User: The target is the serine/threonine-protein kinase RsbW from Methylomagnum ishizawai.

Its sequence is: MPNTPNGSAAPAQLKLNLRPDTAELEPLALAVEAFGADRDWSPALIMQINLVLEEIIVNTIDYGYPDGRAGQIEVVLEADATAIHIQIEDDADAFDPFAEAPRPDIAAVLADRPIGGLGVHLVRHYMDVCAYRRAPGRNLISLVKRLPSPASAA

The starting 75-residue minibinder is: DWYLRRRYGYLAFMYFQEIEEEEEEEEEEEEEEEDFEYEFIRDEGDHYVYRFSQRGRRYLFRVYLDGRVVYERLR

Predicted complex (target, then binder):
């Protein structure tokens, strides 16, 4: 008796394994777009999530793999009715992107930003929780963006 | 370069969000993100060209390699 449950058409989780190579950013962005569209995220929200992911991953590549060595970056994106949860795990050299600078406001970033990057401080602007943890041989980054309460009371 | 095109596009996106917030306040509308569209148009060598639109407002953005952003509303 084959059991083929299909109770959900949209996956509750997006999981990708990336090489530490900026060529991986396009497949990631497309996957996030599809995941968010299936969950009726606004296009602007999708772009904000992609901005955050790409900023983190570019910094991981630059500082965690400084000689271009091979490795693995795992991205897990989950969403429920109250929040978007992002976990990023890699086998890079230790690097805590959140330890360095206070958050600037977005207007100051736009006015004075030198070309080449947006800076990880923008991750703090868009995310409600940013946490870093080092485990043996791994970096783990946790990000949370809280969503407006769905119309469950309506 | 896809990578650079994308990073500069985020600068344009951030400016677009600031413009749209101002327009929503003047029109006294709730946040409306439906029909948002984004398109990379071309690489001009010293800048990238993008188009953003939402709710019938369309903008062309030119993002220069030095970080300067210039935009104009279309139509």
């Amino acid at each position: 008796m084959p059991n083929t449950p299909n109770g959900s058409a949209a996956p509750a989780q997006l999981k990708l394994n990336l090489r530490p190579d900026t060529a991986e950013l396009e497949p990631l962005a497309l996957a996030v777009e599809a995941f968010g569209a299936d969950r009726d995220w606004s296009p602007a929200l999708i772009m904000q999530i992609n901005l955050v992911l790409e900023e983190i991953i570019v910094n991981t590549i630059d500082y965690g793999y400084p000689d271009g060595r091979a490795g693995q970056i795992e991205v897990v994106l989950e969403a429920d009715a109250t929040a978007i949860h992002i976990q990023i795990e890699d086998d890079a050299d230790a690097f805590d992107p959140f330890a360095e600078a206070p958050r600037p406001d977005i207007a100051a970033v736009l006015a004075d930003r030198p070309i080449g990057g947006l800076g990880v401080h923008l991750v703090r602007h868009y995310m409600d929780v940013c946490a870093y943890r080092r485990a043996p041989g791994r970096n783990l980054i946790s990000l949370v963006k809280r969503l407006p309460s769905p119309a469950s009371a309506a | 370069d896809w990578y650079l095109r994308r990073r500069y596009g985020y600068l344009a996106f951030m400016y677009f969000q600031e413009i749209e917030e101002e327009e929503e306040e003047e029109e006294e509308e709730e946040e409306e993100e439906e029909d948002f569209e984004y398109e990379f148009i071309r690489d001009e060598g010293d800048h990238y060209v993008y188009r953003f639109s939402q709710r019938g407002r369309r903008y062309l953005f030119r993002v220069y390699l030095d970080g300067r952003v210039v935009y104009e509303r279309l139509r």

Where is the site?

Model: It is a mostly helical surface of RsbW, with hydrophobic Met47, Leu51, Leu110 and Leu122 near acidic Glu54 and Glu55. The binder meets it mainly through its first helix. All structures and outcomes here come from computed predictions, not measured affinities.

User: What do W2R and L11F do?

Model: The design ranks about the same, so the start remains the current lead. Binder Trp2 lies against target Leu25 and hydrogen-bonds to Glu26; arginine trades this for a salt bridge to Glu26. Binder Phe11 rests on target Leu110 and Leu118, which leucine only grazes. Gains and losses may cancel.

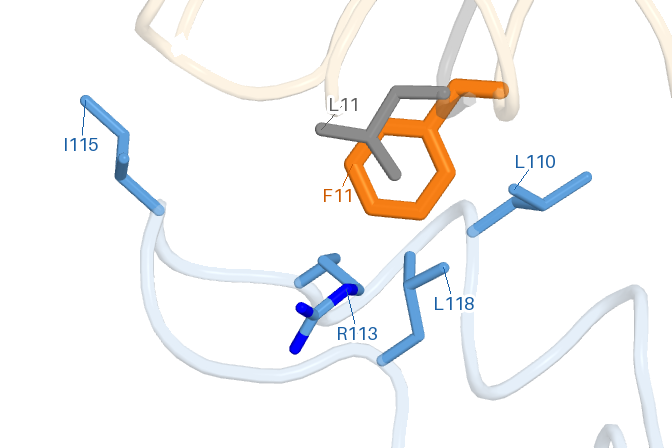
L11F near target Leu110 and Leu118, with the old side chain gray, the new one orange and target residues blue. The close-ups each come from a single predicted structure, whose polar contacts are dashed; a bond that most other predictions lack is treated as absent in the text.

User: And R7L with Y38F?

Model: This pair is predicted to impair binding. Leucine cannot make binder Arg7's salt bridge to target Glu55, and binder Tyr38, against target Met47, loses its hydroxyl. The lost charge is a plausible cause, but the new pose is uncertain.

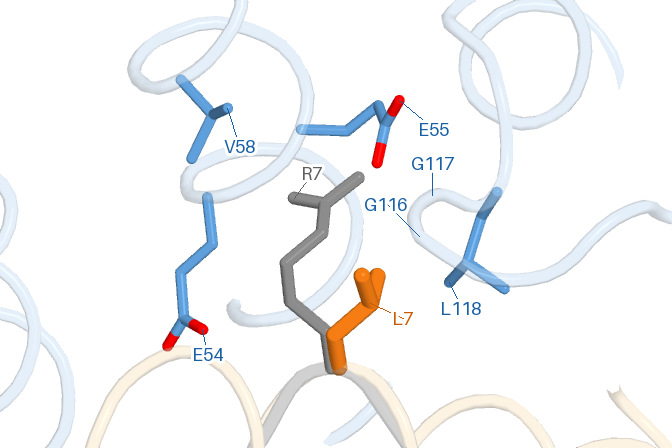
R7L laid onto the earlier pose, near target Glu55 and Leu118.

User: What about R6D and F36Y?

Model: The design ranks worse and cannot be placed reliably. Binder Arg6 pairs with target Glu54, which would probably repel aspartate. Binder Phe36 also gains a hydroxyl near nonpolar target Pro43 and Met47, so either change could contribute.

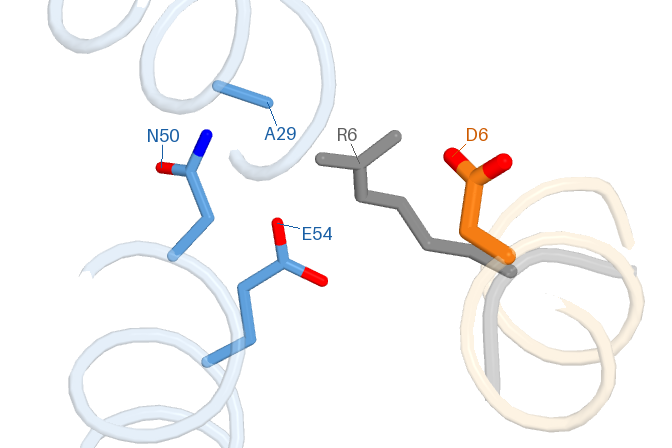
R6D overlaid on the earlier pose, near target Asn50 and Glu54.

User: How do F36I and Y38F fare?

Model: Predicted affinity decreases. Both original binder rings, one in a loop and one on the first strand, touch target Met47. A branched side chain and a missing hydroxyl may alter that fit, though there is no dependable pose to show it.

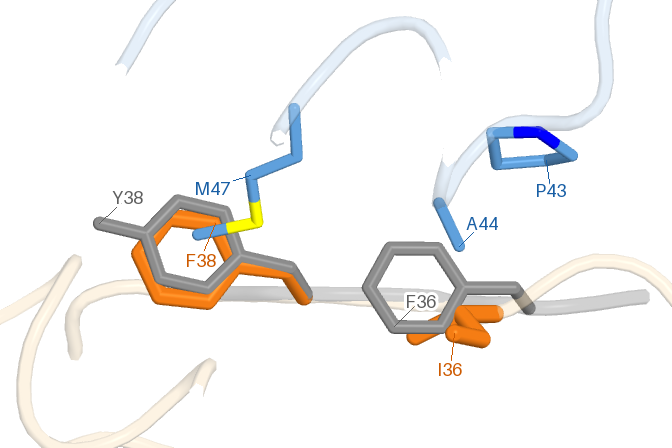
F36I and Y38F on the earlier pose, beside target Pro43, Ala44 and Met47.

User: What about R7A with F13Q?

Model: They are expected to hurt. Alanine removes the charge facing target Glu55, while glutamine replaces binder Phe13's ring against target Met47 and Gln48. Both losses could matter, and the resulting placement is unclear.

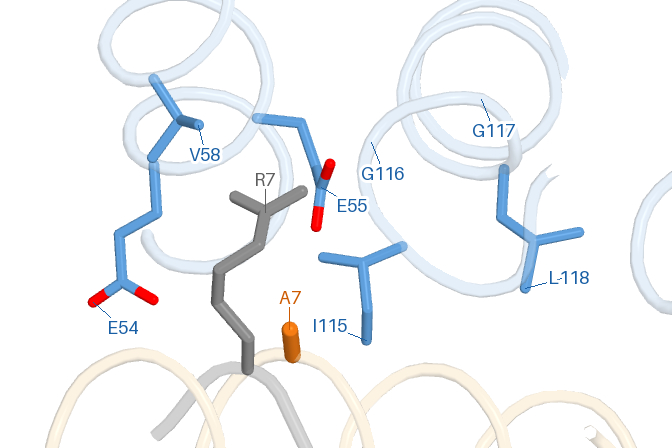
R7A near target Glu54, Glu55 and Val58.

User: And F13V with F36E?

Model: This design ranks lower, with an unresolved pose. Both binder phenylalanines cover target Met47; shrinking one and charging the other probably leaves that greasy side chain less buried.

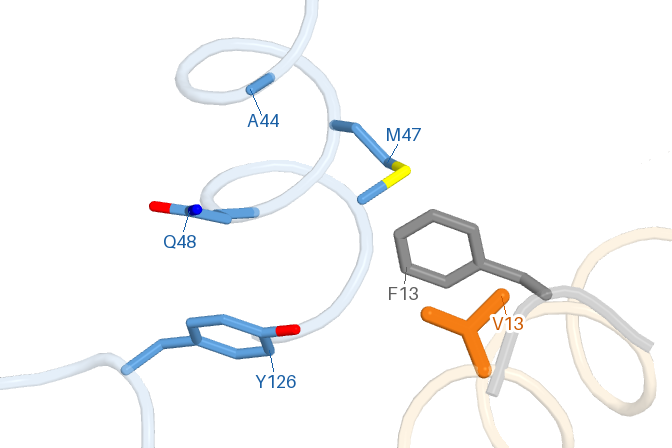
F13V near target Met47 and Gln48.

User: What happens with G9M and M14I?

Model: The pair is predicted to improve binding, and this design becomes the current lead. Binder Met9 lies against target Met47, which glycine hardly reaches. Binder Ile14 keeps target Leu110 and Leu122, exchanging Leu118 for Leu51 and Ile106. Elsewhere, binder Arg7 reaches target Leu118, and binder Gln17 hydrogen-bonds to target Gln48. Fuller hydrophobic coverage may explain the gain, though neither change is isolated.

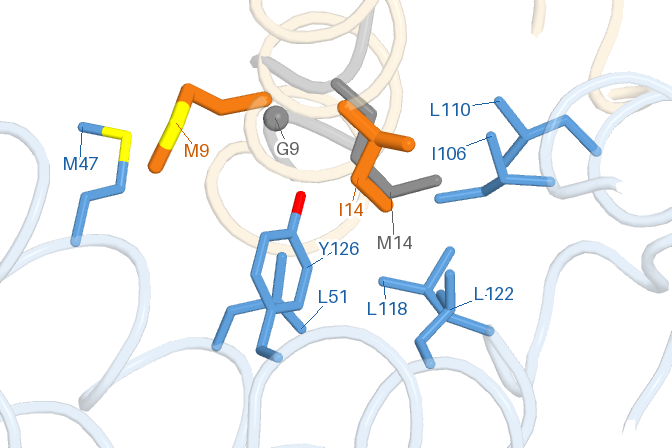
M14I and G9M with target Met47, Leu51, Ile106, Leu110 and Leu122.

User: From there, what do F13Q and E18V do?

Model: The design ranks far worse. The ring against target Met47 and Gln48 disappears, and binder Glu18, which touches target Ile106, becomes shorter and nonpolar. Lost packing is a likely contributor, but no trustworthy pose confirms it.

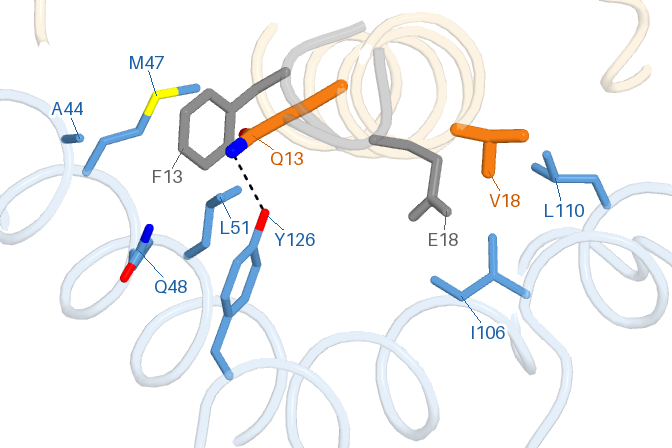
F13Q and E18V near target Met47, Gln48 and Ile106.

User: How about R7K and E33V?

Model: Predicted affinity decreases. Binder Lys7 only brushes target Gly116, losing arginine's contacts with Glu55 and Leu118. Binder Val33 loses glutamate's hydrogen bond to target Ser42. Positive charge alone seems insufficient to hold the salt bridge, which may need arginine's reach.

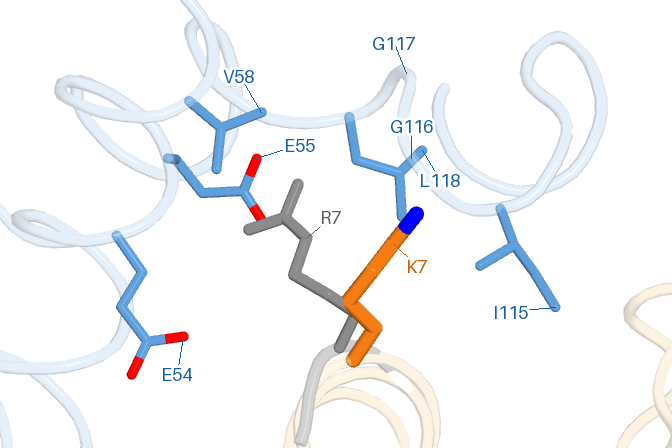
R7K near target Glu55, Gly116 and Leu118.

User: And R6H with Y15K?

Model: These are expected to hurt. Binder Arg6's salt bridge to target Glu54 and binder Tyr15's contact with target Leu110 both vanish, and neither replacement finds a lasting partner. Histidine is probably too short and too weakly charged to stand in for arginine.

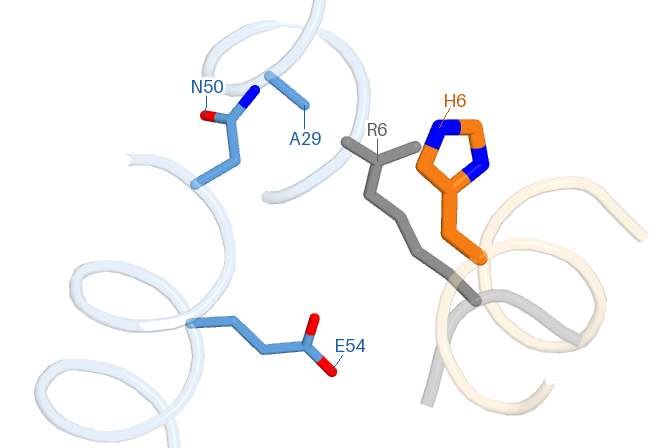
R6H near target Ala29, Asn50 and Glu54.

User: What do Q17R and F36Y do?

Model: They are predicted to impair binding. Binder Gln17's hydrogen bond to target Gln48 may not survive the longer, charged arginine, and tyrosine adds a hydroxyl near target Pro43, Ala44 and Met47. The pose is too uncertain to separate these effects.

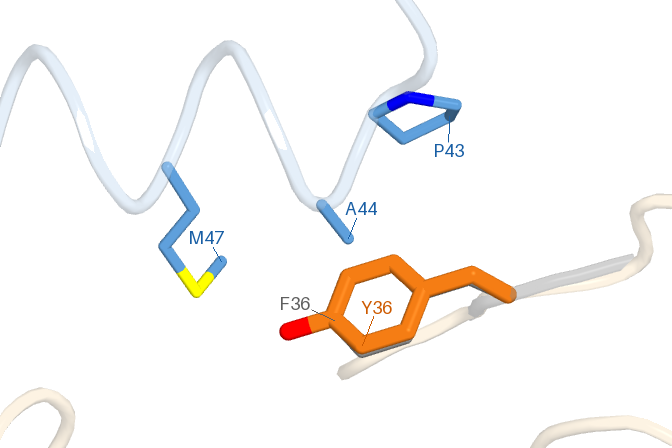
F36Y laid onto the earlier pose, beside target Pro43, Ala44 and Met47.

User: What happens with Y10T and F13H?

Model: The design ranks lower. Binder Tyr10 spans target Met47, Asn50 and Leu51 and hydrogen-bonds to Glu54. In a shifted pose, threonine bonds to target Glu55 and histidine to target Tyr126, while binder Met9 leaves target Met47. The new hydrogen bonds apparently do not repay the lost packing.

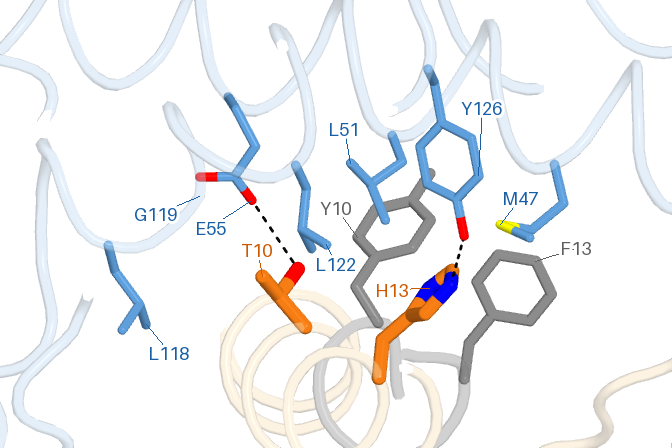
F13H and Y10T near target Met47, Glu55 and Tyr126.

User: What about L11I, Q17E and F36M?

Model: Predicted affinity increases, and all three carry forward. Binder Glu17 keeps the hydrogen bond to target Gln48 and adds one to Tyr126, a suitable donor for a carboxylate. Binder Met36 retains phenylalanine's partners, neighbouring Asp35 reaches target Pro43, and binder Ile11 eases away from target Leu118. The added bond may help, but the credit belongs to the set.

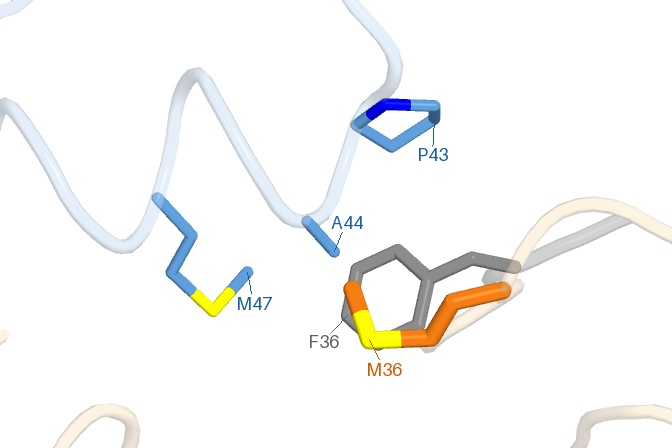
F36M beside target Pro43, Ala44 and Met47.

User: And M9W with E18Y?

Model: The design ranks far lower. Binder Trp9 still touches target Met47, but binder Met36 no longer does, suggesting crowding. Binder Tyr18 meets target Ala107 instead of Ile106.

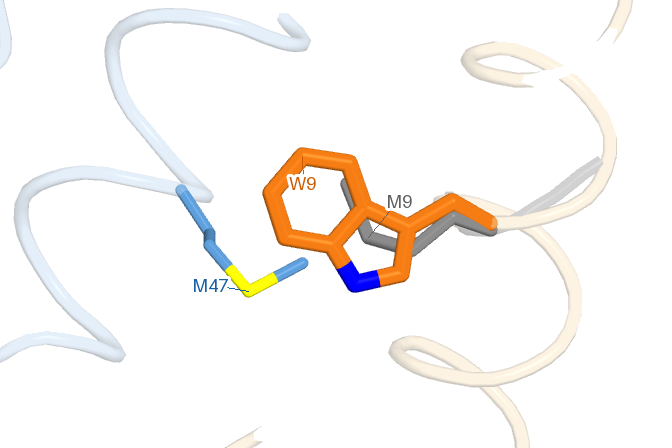
M9W beside target Met47.

User: How do R7H and F13I fare?

Model: Predicted affinity decreases sharply, and the placement is unreliable. Binder Arg7 engages target Glu55, Leu118 and the Gly116 backbone, while binder Phe13 covers target Ala44, Met47, Gln48 and Leu51. Smaller replacements probably cannot span those partners.

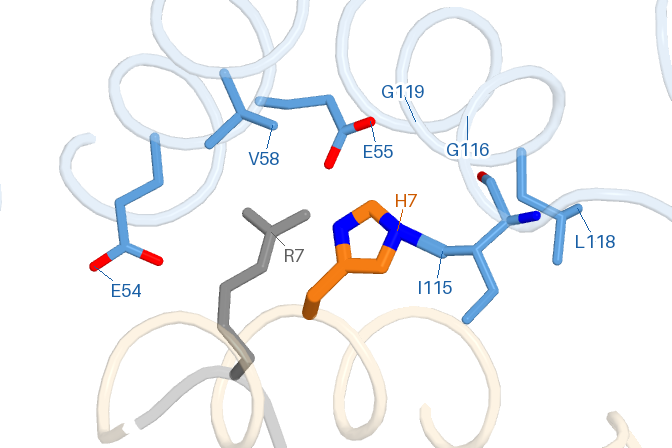
R7H near target Glu55, Gly116 and Leu118.

User: What about E24A and E32N?

Model: This design ranks better and becomes the current lead. Neither binder position holds a contact with the target before or after, although binder Ile14 regains target Ile106. The contacts do not really explain the gain; reduced repulsion within the binder's acidic stretch is one possibility.

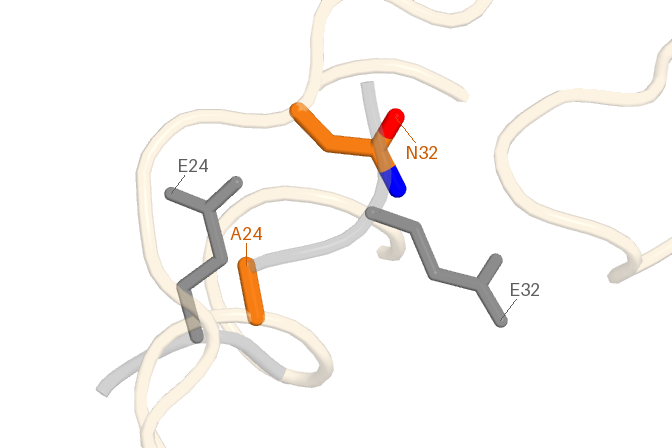
E24A and E32N, with no target residue close enough to draw.

User: And Y38V with G67D?

Model: The pair is expected to hurt. Binder Asp67 gains a backbone hydrogen bond to target Arg113. Binder Val38 still touches target Met47, but binder Phe52 loses that contact, so thinner coverage there may outweigh the new bond.

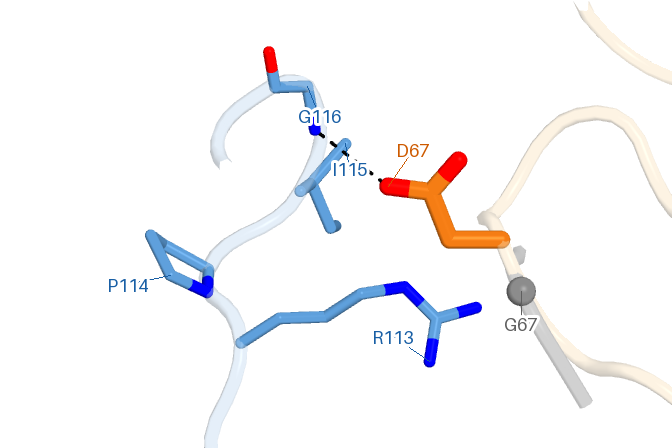
G67D near target Arg113 and Ile115.

User: What do F13W, E18L and Y38F do?

Model: The design ranks far worse. Binder Trp13 exchanges target Gln48 for Leu51, binder Leu18 keeps target Ile106, and binder Phe38 only skims target Met47. Binder Ile14 and Asp35 lose target Ile106 and Pro43, respectively. The larger ring may disturb the fit, but no single cause is established.

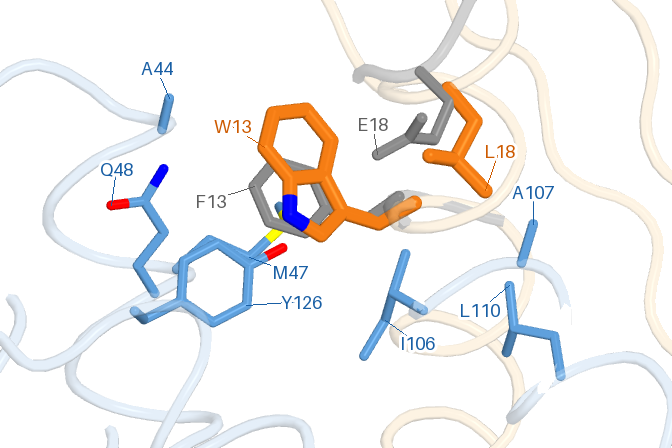
F13W and E18L near target Met47, Gln48 and Ile106.

User: How about I14V and E18Q?

Model: They are predicted to improve binding and are kept. Binder Val14 retains target Ile106, Leu110 and Leu122 and trades Leu51 for Tyr126. Binder Gln18 touches target Ile106 as glutamate does. A smaller branched residue and a neutral amide may suit this hydrophobic patch.

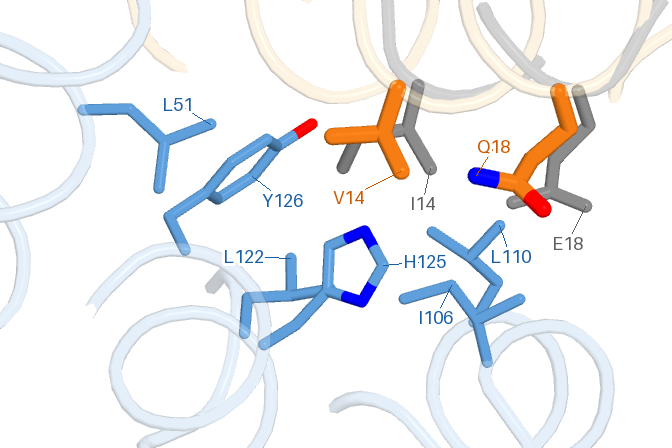
I14V and E18Q near target Ile106, Leu110, Leu122 and Tyr126.

User: Which design is best overall?

Model: That one, which ranks far better than the start and has a confidently predicted interface. It carries G9M, L11I, M14V, Q17E, E18Q, E24A, E32N and F36M.

Its sequence is: DWYLRRRYMYIAFVYFEQIEEEEAEEEEEEENEEDMEYEFIRDEGDHYVYRFSQRGRRYLFRVYLDGRVVYERLR

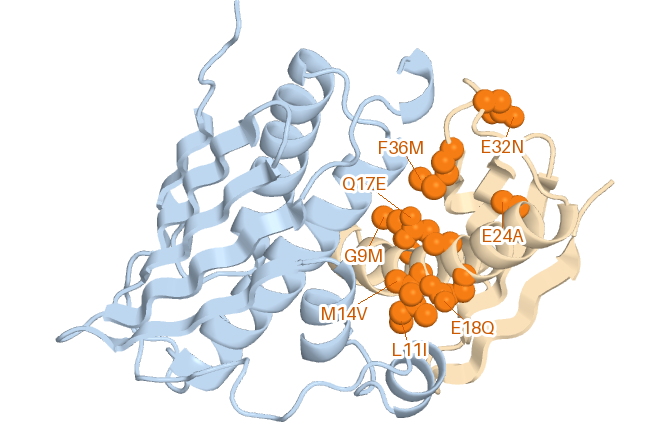
The final complex, with the target pale blue, the binder pale orange and side chains differing from the start as orange spheres.

User: What does this target want from a binder?

Model: The predictions favor a binder helix with Arg6 and Arg7 facing target Glu54 and Glu55, and binder Tyr10 combining packing with a hydrogen bond. They favor surrounding target Met47 with methionines and aromatic rings: binder Met9, Phe13, Met36, Tyr38 and Phe52. Further along the binder helix, they prefer a compact hydrophobic residue at 14, a hydrogen-bond acceptor at 17 for target Gln48 and Tyr126, and a polar residue at 18.

Designs rank lower when they replace either of those binder arginines, Tyr10, Phe13 or Tyr38, put tryptophan at binder position 9, or make position 18 hydrophobic or aromatic. Because the changes come in groups, each individual preference remains an inference.